A tryptophan on a helix rich in aromatic side chains is the most distinctive residue of the site studied here, on a reverse transcriptase zinc-binding domain-containing protein from Aegilops tauschii subsp. strangulata.

The target sequence was: CLLCDQAKETIQHLLLACPFARQTWHTILDWLRMPIQAPDQEPTVMEWWLRAKEHMPLTHRKALDSIALLVPWMIWKHRNACVFDNAMPSIDSLVDRIKDEARCWAKAGAQGLRVVLPTSWDVH

The starting design, a helical minibinder of 75 residues, was: SKEIVKALRKLMIKRLKEGYKEMEKLMDKVEEEKKKDDDGEEDDKKIEKDFKRMEKDFNKAEKEKDEIEELIAKQ

Modelled complex:
Amino acid sequence: CLLCDQAKETIQHLLLACPFARQTWHTILDWLRMPIQAPDQEPTVMEWWLRAKEHMPLTHRKALDSIALLVPWMIWKHRNACVFDNAMPSIDSLVDRIKDEARCWAKAGAQGLRVVLPTSWDVH
Amino acid sequence: SKEIVKALRKLMIKRLKEGYKEMEKLMDKVEEEKKKDDDGEEDDKKIEKDFKRMEKDFNKAEKEKDEIEELIAKQ
């Protein structure tokens, strides 16, 4: 895997099991104060999402829906930038872009994200 | 054989970029859905459909990548 250099790049590894992906998930989940563990051994993001929402308070469930779709998409975009545009893998850069995109979704009307995003995100 | 490998890599880049554009369209649609409606049970069914479409697109991209990498390895 280009992001971690430790295993074959499969979709399960890239999005869930990869140390790069797991650190990205952990950072975003902590940022939103979601009391759930990052994906690890789940076969798909959907299976992780189904388990994660069982433990999610109602205030955070809609935000979980959004983040569970956004994070894998952003990991995949980052991986493609590294493969096709010679970008260097960077957890910090990926996390910043996920935060920016989540703020854009909230501004565009994603109500679940509006409820959970910290107000400090409105300041650069 | 170097020309064949270069051609296969160009094909891989083209196919993966095409899949990337299709996934961008999916994520734009997902963003629009999140803006419109927050009903609980209906939202879960819509989210499950979105995950299944994402999974299909990811699996297609992986399969195309694996097929092209296998062809390159045979050169």

Every structure and every effect on binding came from a computational model's assessment of the interface, and none was measured. Each mutant was built on the baseline, meaning the best design so far, and compared with it.

Phe58Met, in the binder's second helix, scored far above the starting design. The model had been unable to place the starting binder reliably, so Phe58 had no trustworthy contacts to compare. Met58 lay against the target's Ile11 and Trp76, where a flexible nonpolar chain may have fitted more easily than a rigid ring. This mutant became the baseline.

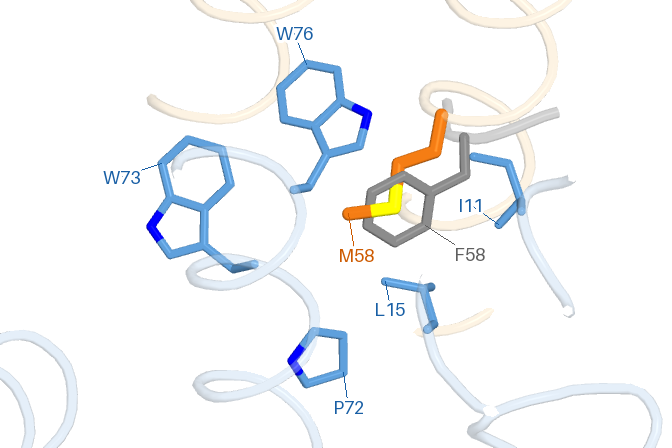
Phe58Met is shown near target Ile11 and Trp76, with the old side chain in gray, the new one in orange and target residues in blue. The close-ups each come from a single predicted structure, whose polar contacts are dashed; the discussion ignores those that don't recur across predictions.

Lys34Ala, in the first helix, made the design far more likely to bind, by the model. Lysine had pressed against target Asp65, Ser66 and Trp105. Alanine instead touched target Ala110 and formed a backbone-to-backbone hydrogen bond with Gln111, so shortening the side chain probably let the two main chains approach. The binder's Met54 also gained contact with target Leu69. The substitution was carried forward.

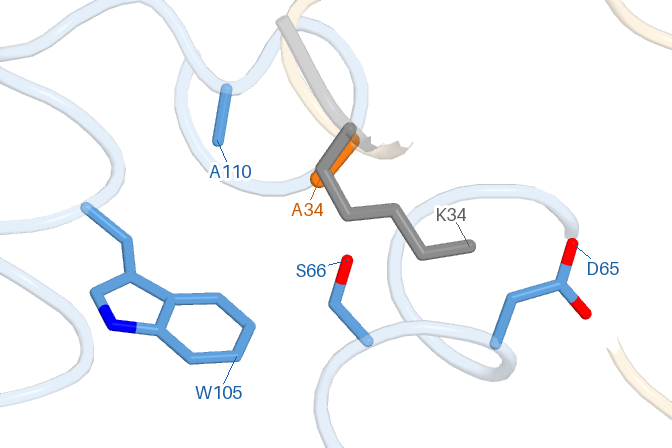
Lys34Ala is shown with target Asp65, Ser66, Trp105 and Ala110.

Glu31Tyr, also in the first helix, was predicted to be neutral. Glutamate had rested on target Trp105 and hydrogen-bonded to it, but lay near the like charge of Glu101. Tyrosine touched target Trp105 and Ala108, shedding both the repulsion and the hydrogen bond. These effects may have cancelled, and Glu31 stayed.

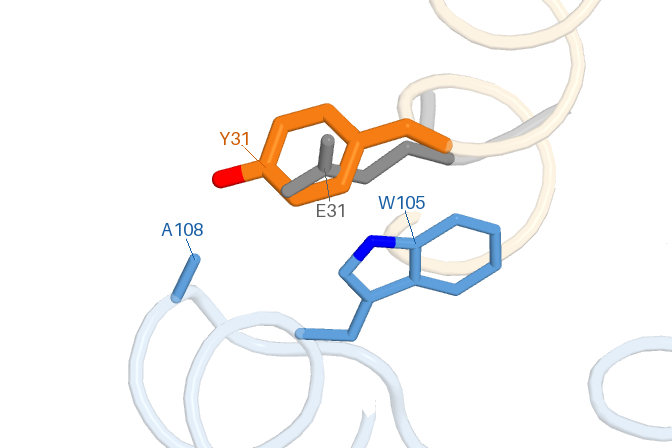
Glu31Tyr is shown beside target Trp105 and Ala108.

Ala34Asp scored far below the baseline. Aspartate still touched target Ala110 and added a hydrogen bond to Ser66, but the backbone bond to Gln111 was gone. With lysine and aspartate both faring poorly, the position seemed to need a small, uncharged residue that allowed the backbones to pair. Alanine was retained.

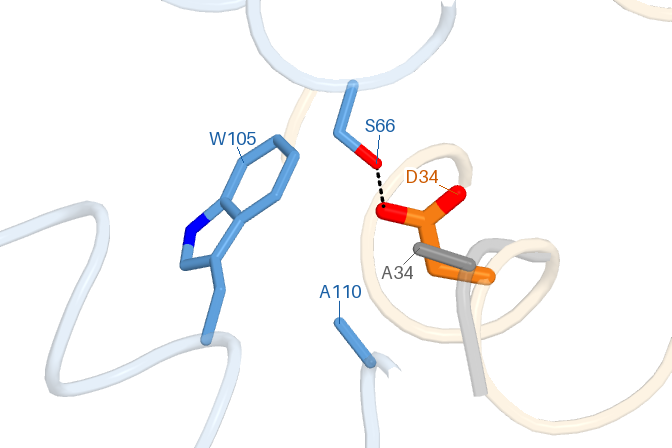
Ala34Asp is shown among target Ser66, Trp105 and Ala110.

Met23Gly, in the first helix, scored level with the baseline and was set aside. Methionine had lain across target Trp73 and Trp76, whereas glycine only grazed Trp73. Other contacts shifted, including a new salt bridge from binder Glu24 to target Lys77, which may have offset the lost packing.

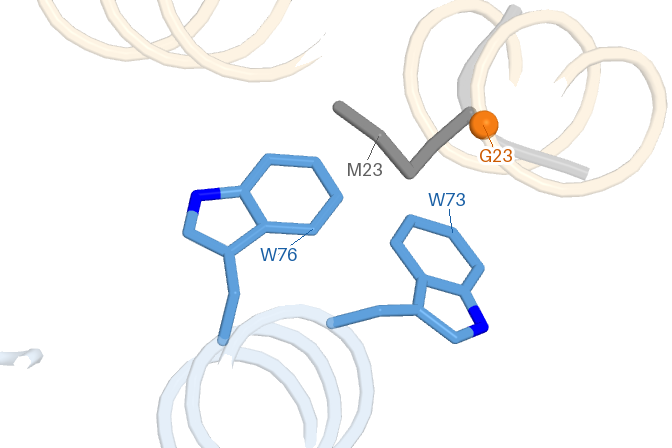
Met23Gly is shown next to target Trp73 and Trp76.

Met58Trp was predicted to be strongly deleterious. Tryptophan kept methionine's contacts with target Ile11 and Trp76 and reached Leu15 and Pro72 as well. However, the binder's Leu16 and Met27 lost contact with target Val83 and Leu69, respectively, and its Ala34 lost the backbone hydrogen bond. A bulky ring here plausibly displaced the rest of the binder, which would also fit the poor showing of phenylalanine. Met58 stayed.

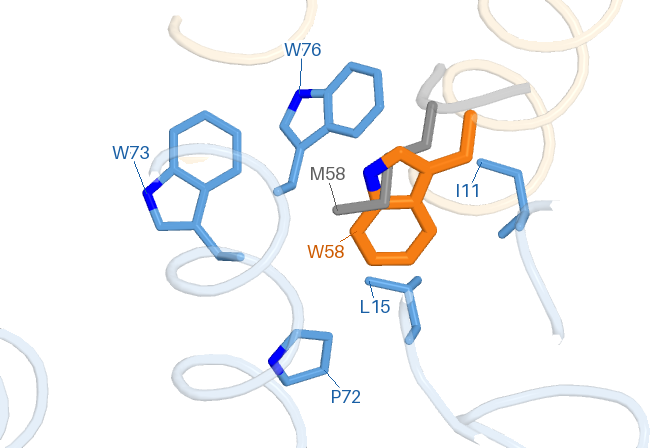
Met58Trp is shown with target Ile11, Leu15, Pro72 and Trp76.

Tyr20Glu, in the first helix, scored above the baseline. Tyrosine had touched only target Lys77, while glutamate lay against Trp76, Lys77, Asn80 and Phe84 and hydrogen-bonded to Asn80. It appeared to suit this mixed surface, offering a short hydrocarbon stem for packing and a carboxylate for the amide. The substitution joined Phe58Met/Lys34Ala in the baseline.

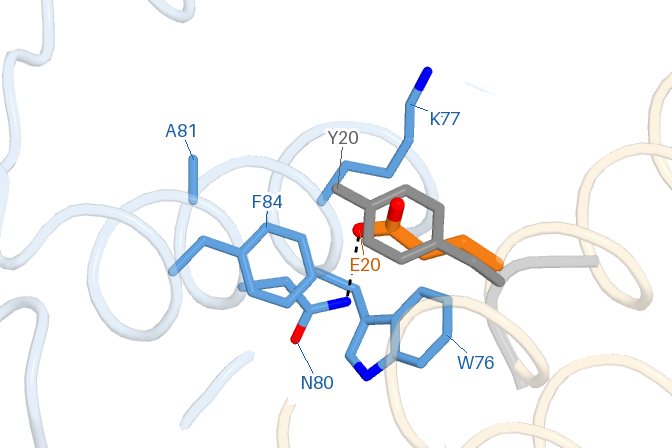
Tyr20Glu is shown among target Trp76, Lys77, Asn80 and Phe84.

With Phe51Tyr, in the second helix, the design was about as likely to bind as before, by the model. Phenylalanine had occupied a nonpolar patch formed by target Val45, Met46, Trp49, Ala68 and Leu69. Tyrosine kept all of these but Ala68, so its hydroxyl seemed tolerated without being useful. It was not adopted.

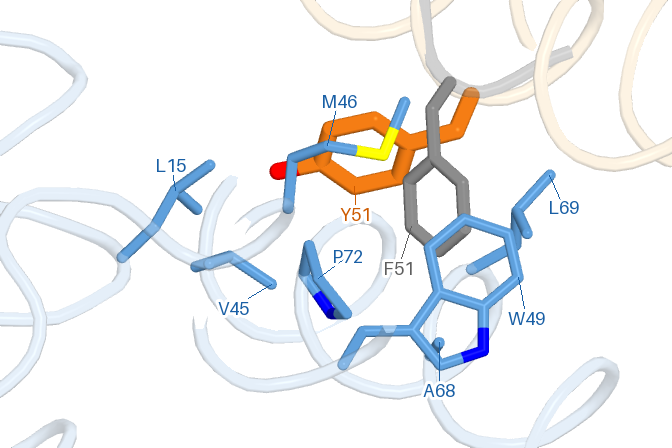
Phe51Tyr is shown with target Val45, Met46, Trp49, Ala68 and Leu69.

Phe51Gln was predicted to be neutral. Glutamine gave up the ring's contacts with target Val45 and Ala68 but still reached Met46, Trp49 and Leu69. A polar residue in such a greasy patch would ordinarily carry a cost, and the contacts did not explain why none appeared. The baseline kept Phe51.

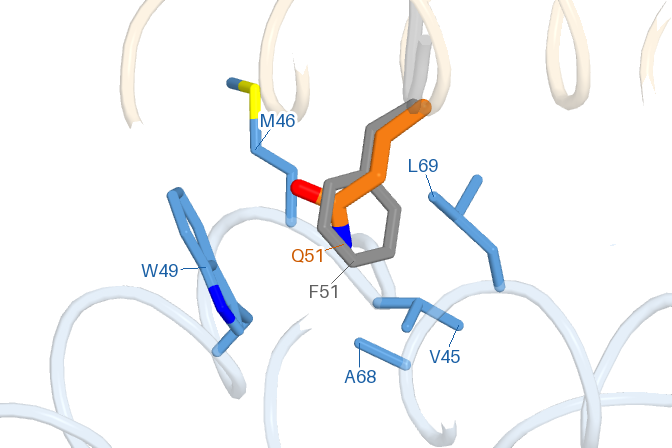
Phe51Gln is shown beside target Val45, Met46, Trp49, Ala68 and Leu69.

Ile13Leu, in the first helix, scored about the same as the baseline. Isoleucine had leaned on target Phe84, and leucine touched both Val83 and Phe84. The two isomers presumably covered this nonpolar spot similarly well, and Ile13 remained.

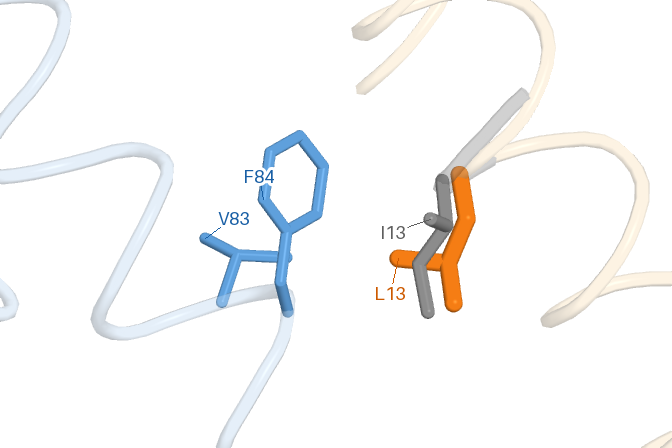
Ile13Leu is shown next to target Val83 and Phe84.

Glu31Met made no appreciable difference to predicted binding and was left out. Methionine preserved the contact with target Trp105 and added Ala108, while binder Ala61 and Glu62 lost interactions with target Trp76. As with tyrosine, extra nonpolar contact here brought no net gain.

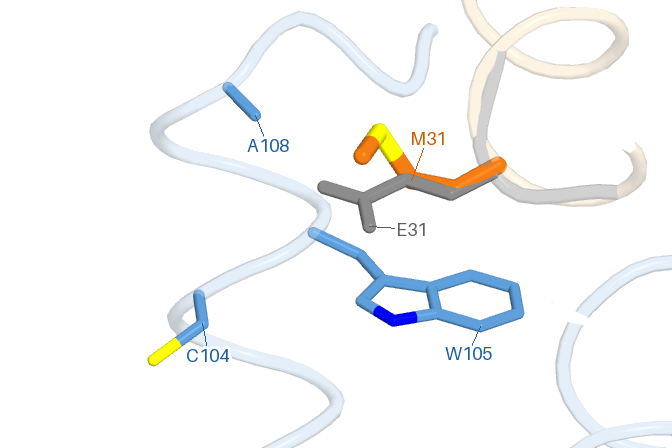
Glu31Met is shown with target Cys104, Trp105 and Ala108.

For Met23Val, the prediction was neutral. The shorter, branched valine touched target Trp73 and Trp76 just as methionine had, and no other contact changed. Together with the glycine mutant, this suggested that side-chain length mattered little here. Met23 was kept.

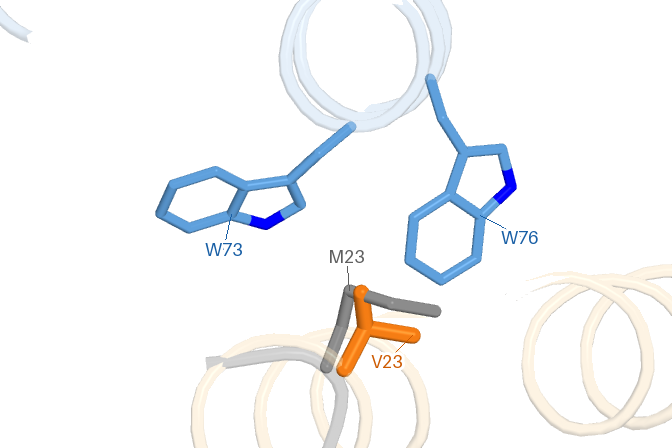
Met23Val is shown beside target Trp73 and Trp76.

Glu31Lys scored on a par with the baseline, which stayed unchanged. Lysine rested on target Trp105, as glutamate had. Since even reversing the charge had no clear effect, electrostatics at this position probably contributed little.

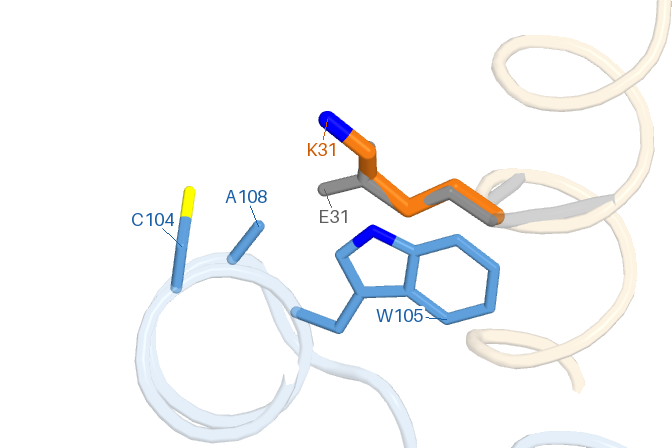
Glu31Lys is shown near target Cys104, Trp105 and Ala108.

Asp50Lys, in the second helix, left the design neither more nor less likely to bind, by the model. Both residues touched target Leu69 and neither formed a salt bridge with the target. A nonpolar neighbor would have little preference between the two charges, and Asp50 stayed.

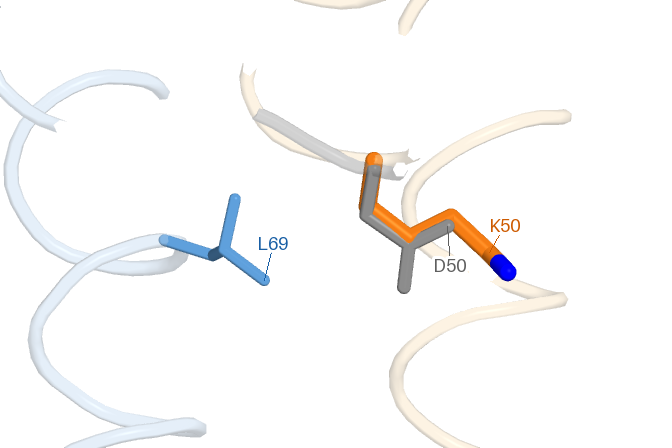
Asp50Lys is shown with target Leu69.

Glu48Met, in the same helix, was predicted to be neutral and was not retained. Methionine looked chemically better matched to target Met46 and Trp49, but glutamate had already touched both. Its hydrocarbon stem may have supplied all the packing that was useful there.

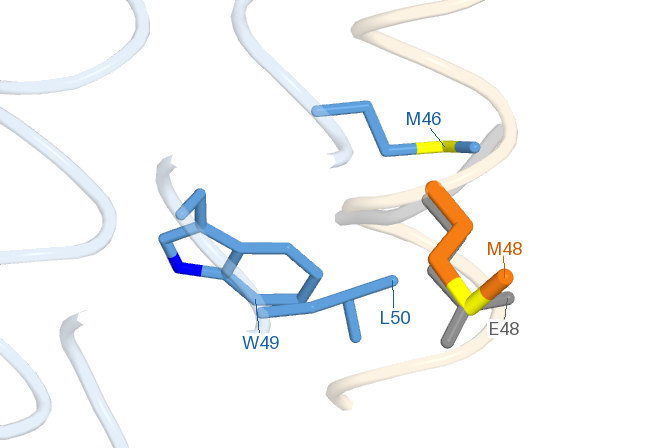
Glu48Met is shown beside target Met46, Trp49 and Leu50.

Met23Ile scored level with the baseline. Isoleucine maintained the contacts with target Trp73 and Trp76, and binder Glu20 and Glu24 now also reached Trp73, without evident benefit. Like glycine and valine, it pointed to a permissive position, and methionine remained.

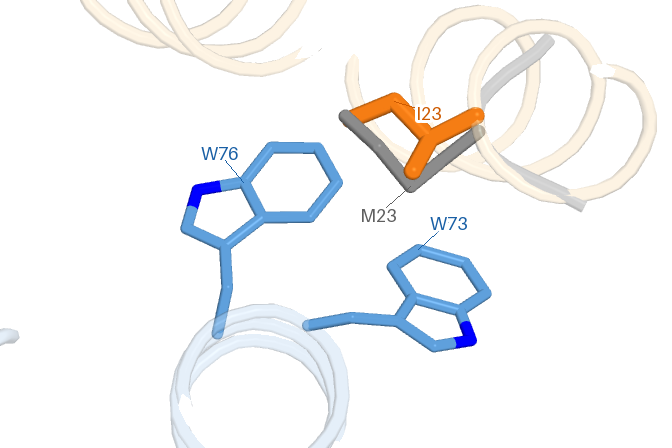
Met23Ile is shown near target Trp73 and Trp76.

The best design overall was Tyr20Glu/Lys34Ala/Phe58Met, which scored far above the start and had a confidently predicted interface.

Its sequence was: SKEIVKALRKLMIKRLKEGEKEMEKLMDKVEEEAKKDDDGEEDDKKIEKDFKRMEKDMNKAEKEKDEIEELIAKQ

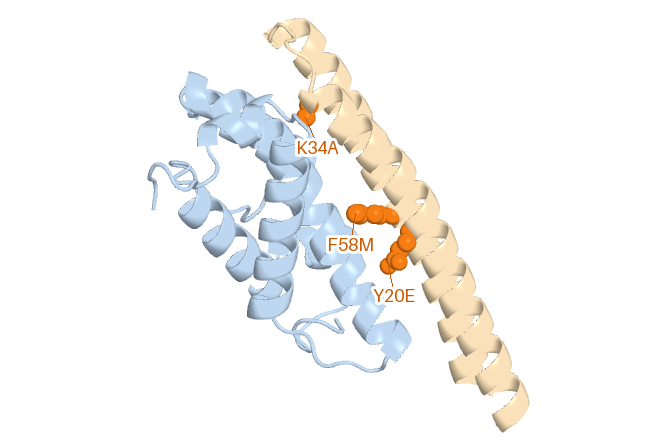
The whole final complex is shown with the target in pale blue, the binder in pale orange and the side chains of Tyr20Glu/Lys34Ala/Phe58Met as orange spheres.

The predictions favored two helices laid over the target's nonpolar surface, flanked by salt bridges from binder Asp43, Asp44, Glu62 and Lys65 that no mutant tested directly. Three binder positions stood out. Position 58 did best with flexible, nonpolar methionine against target Ile11 and Trp76. Position 34 favored small, uncharged alanine, with its backbone bonded to target Gln111. Position 20 preferred glutamate, hydrogen-bonded to target Asn80, over tyrosine. Binder positions 13, 23, 31, 48, 50 and 51 also lined the interface but accepted every replacement tried. The choices to avoid, by the model, were aromatic bulk at position 58 and larger, charged side chains at position 34, even when they offered additional local contacts.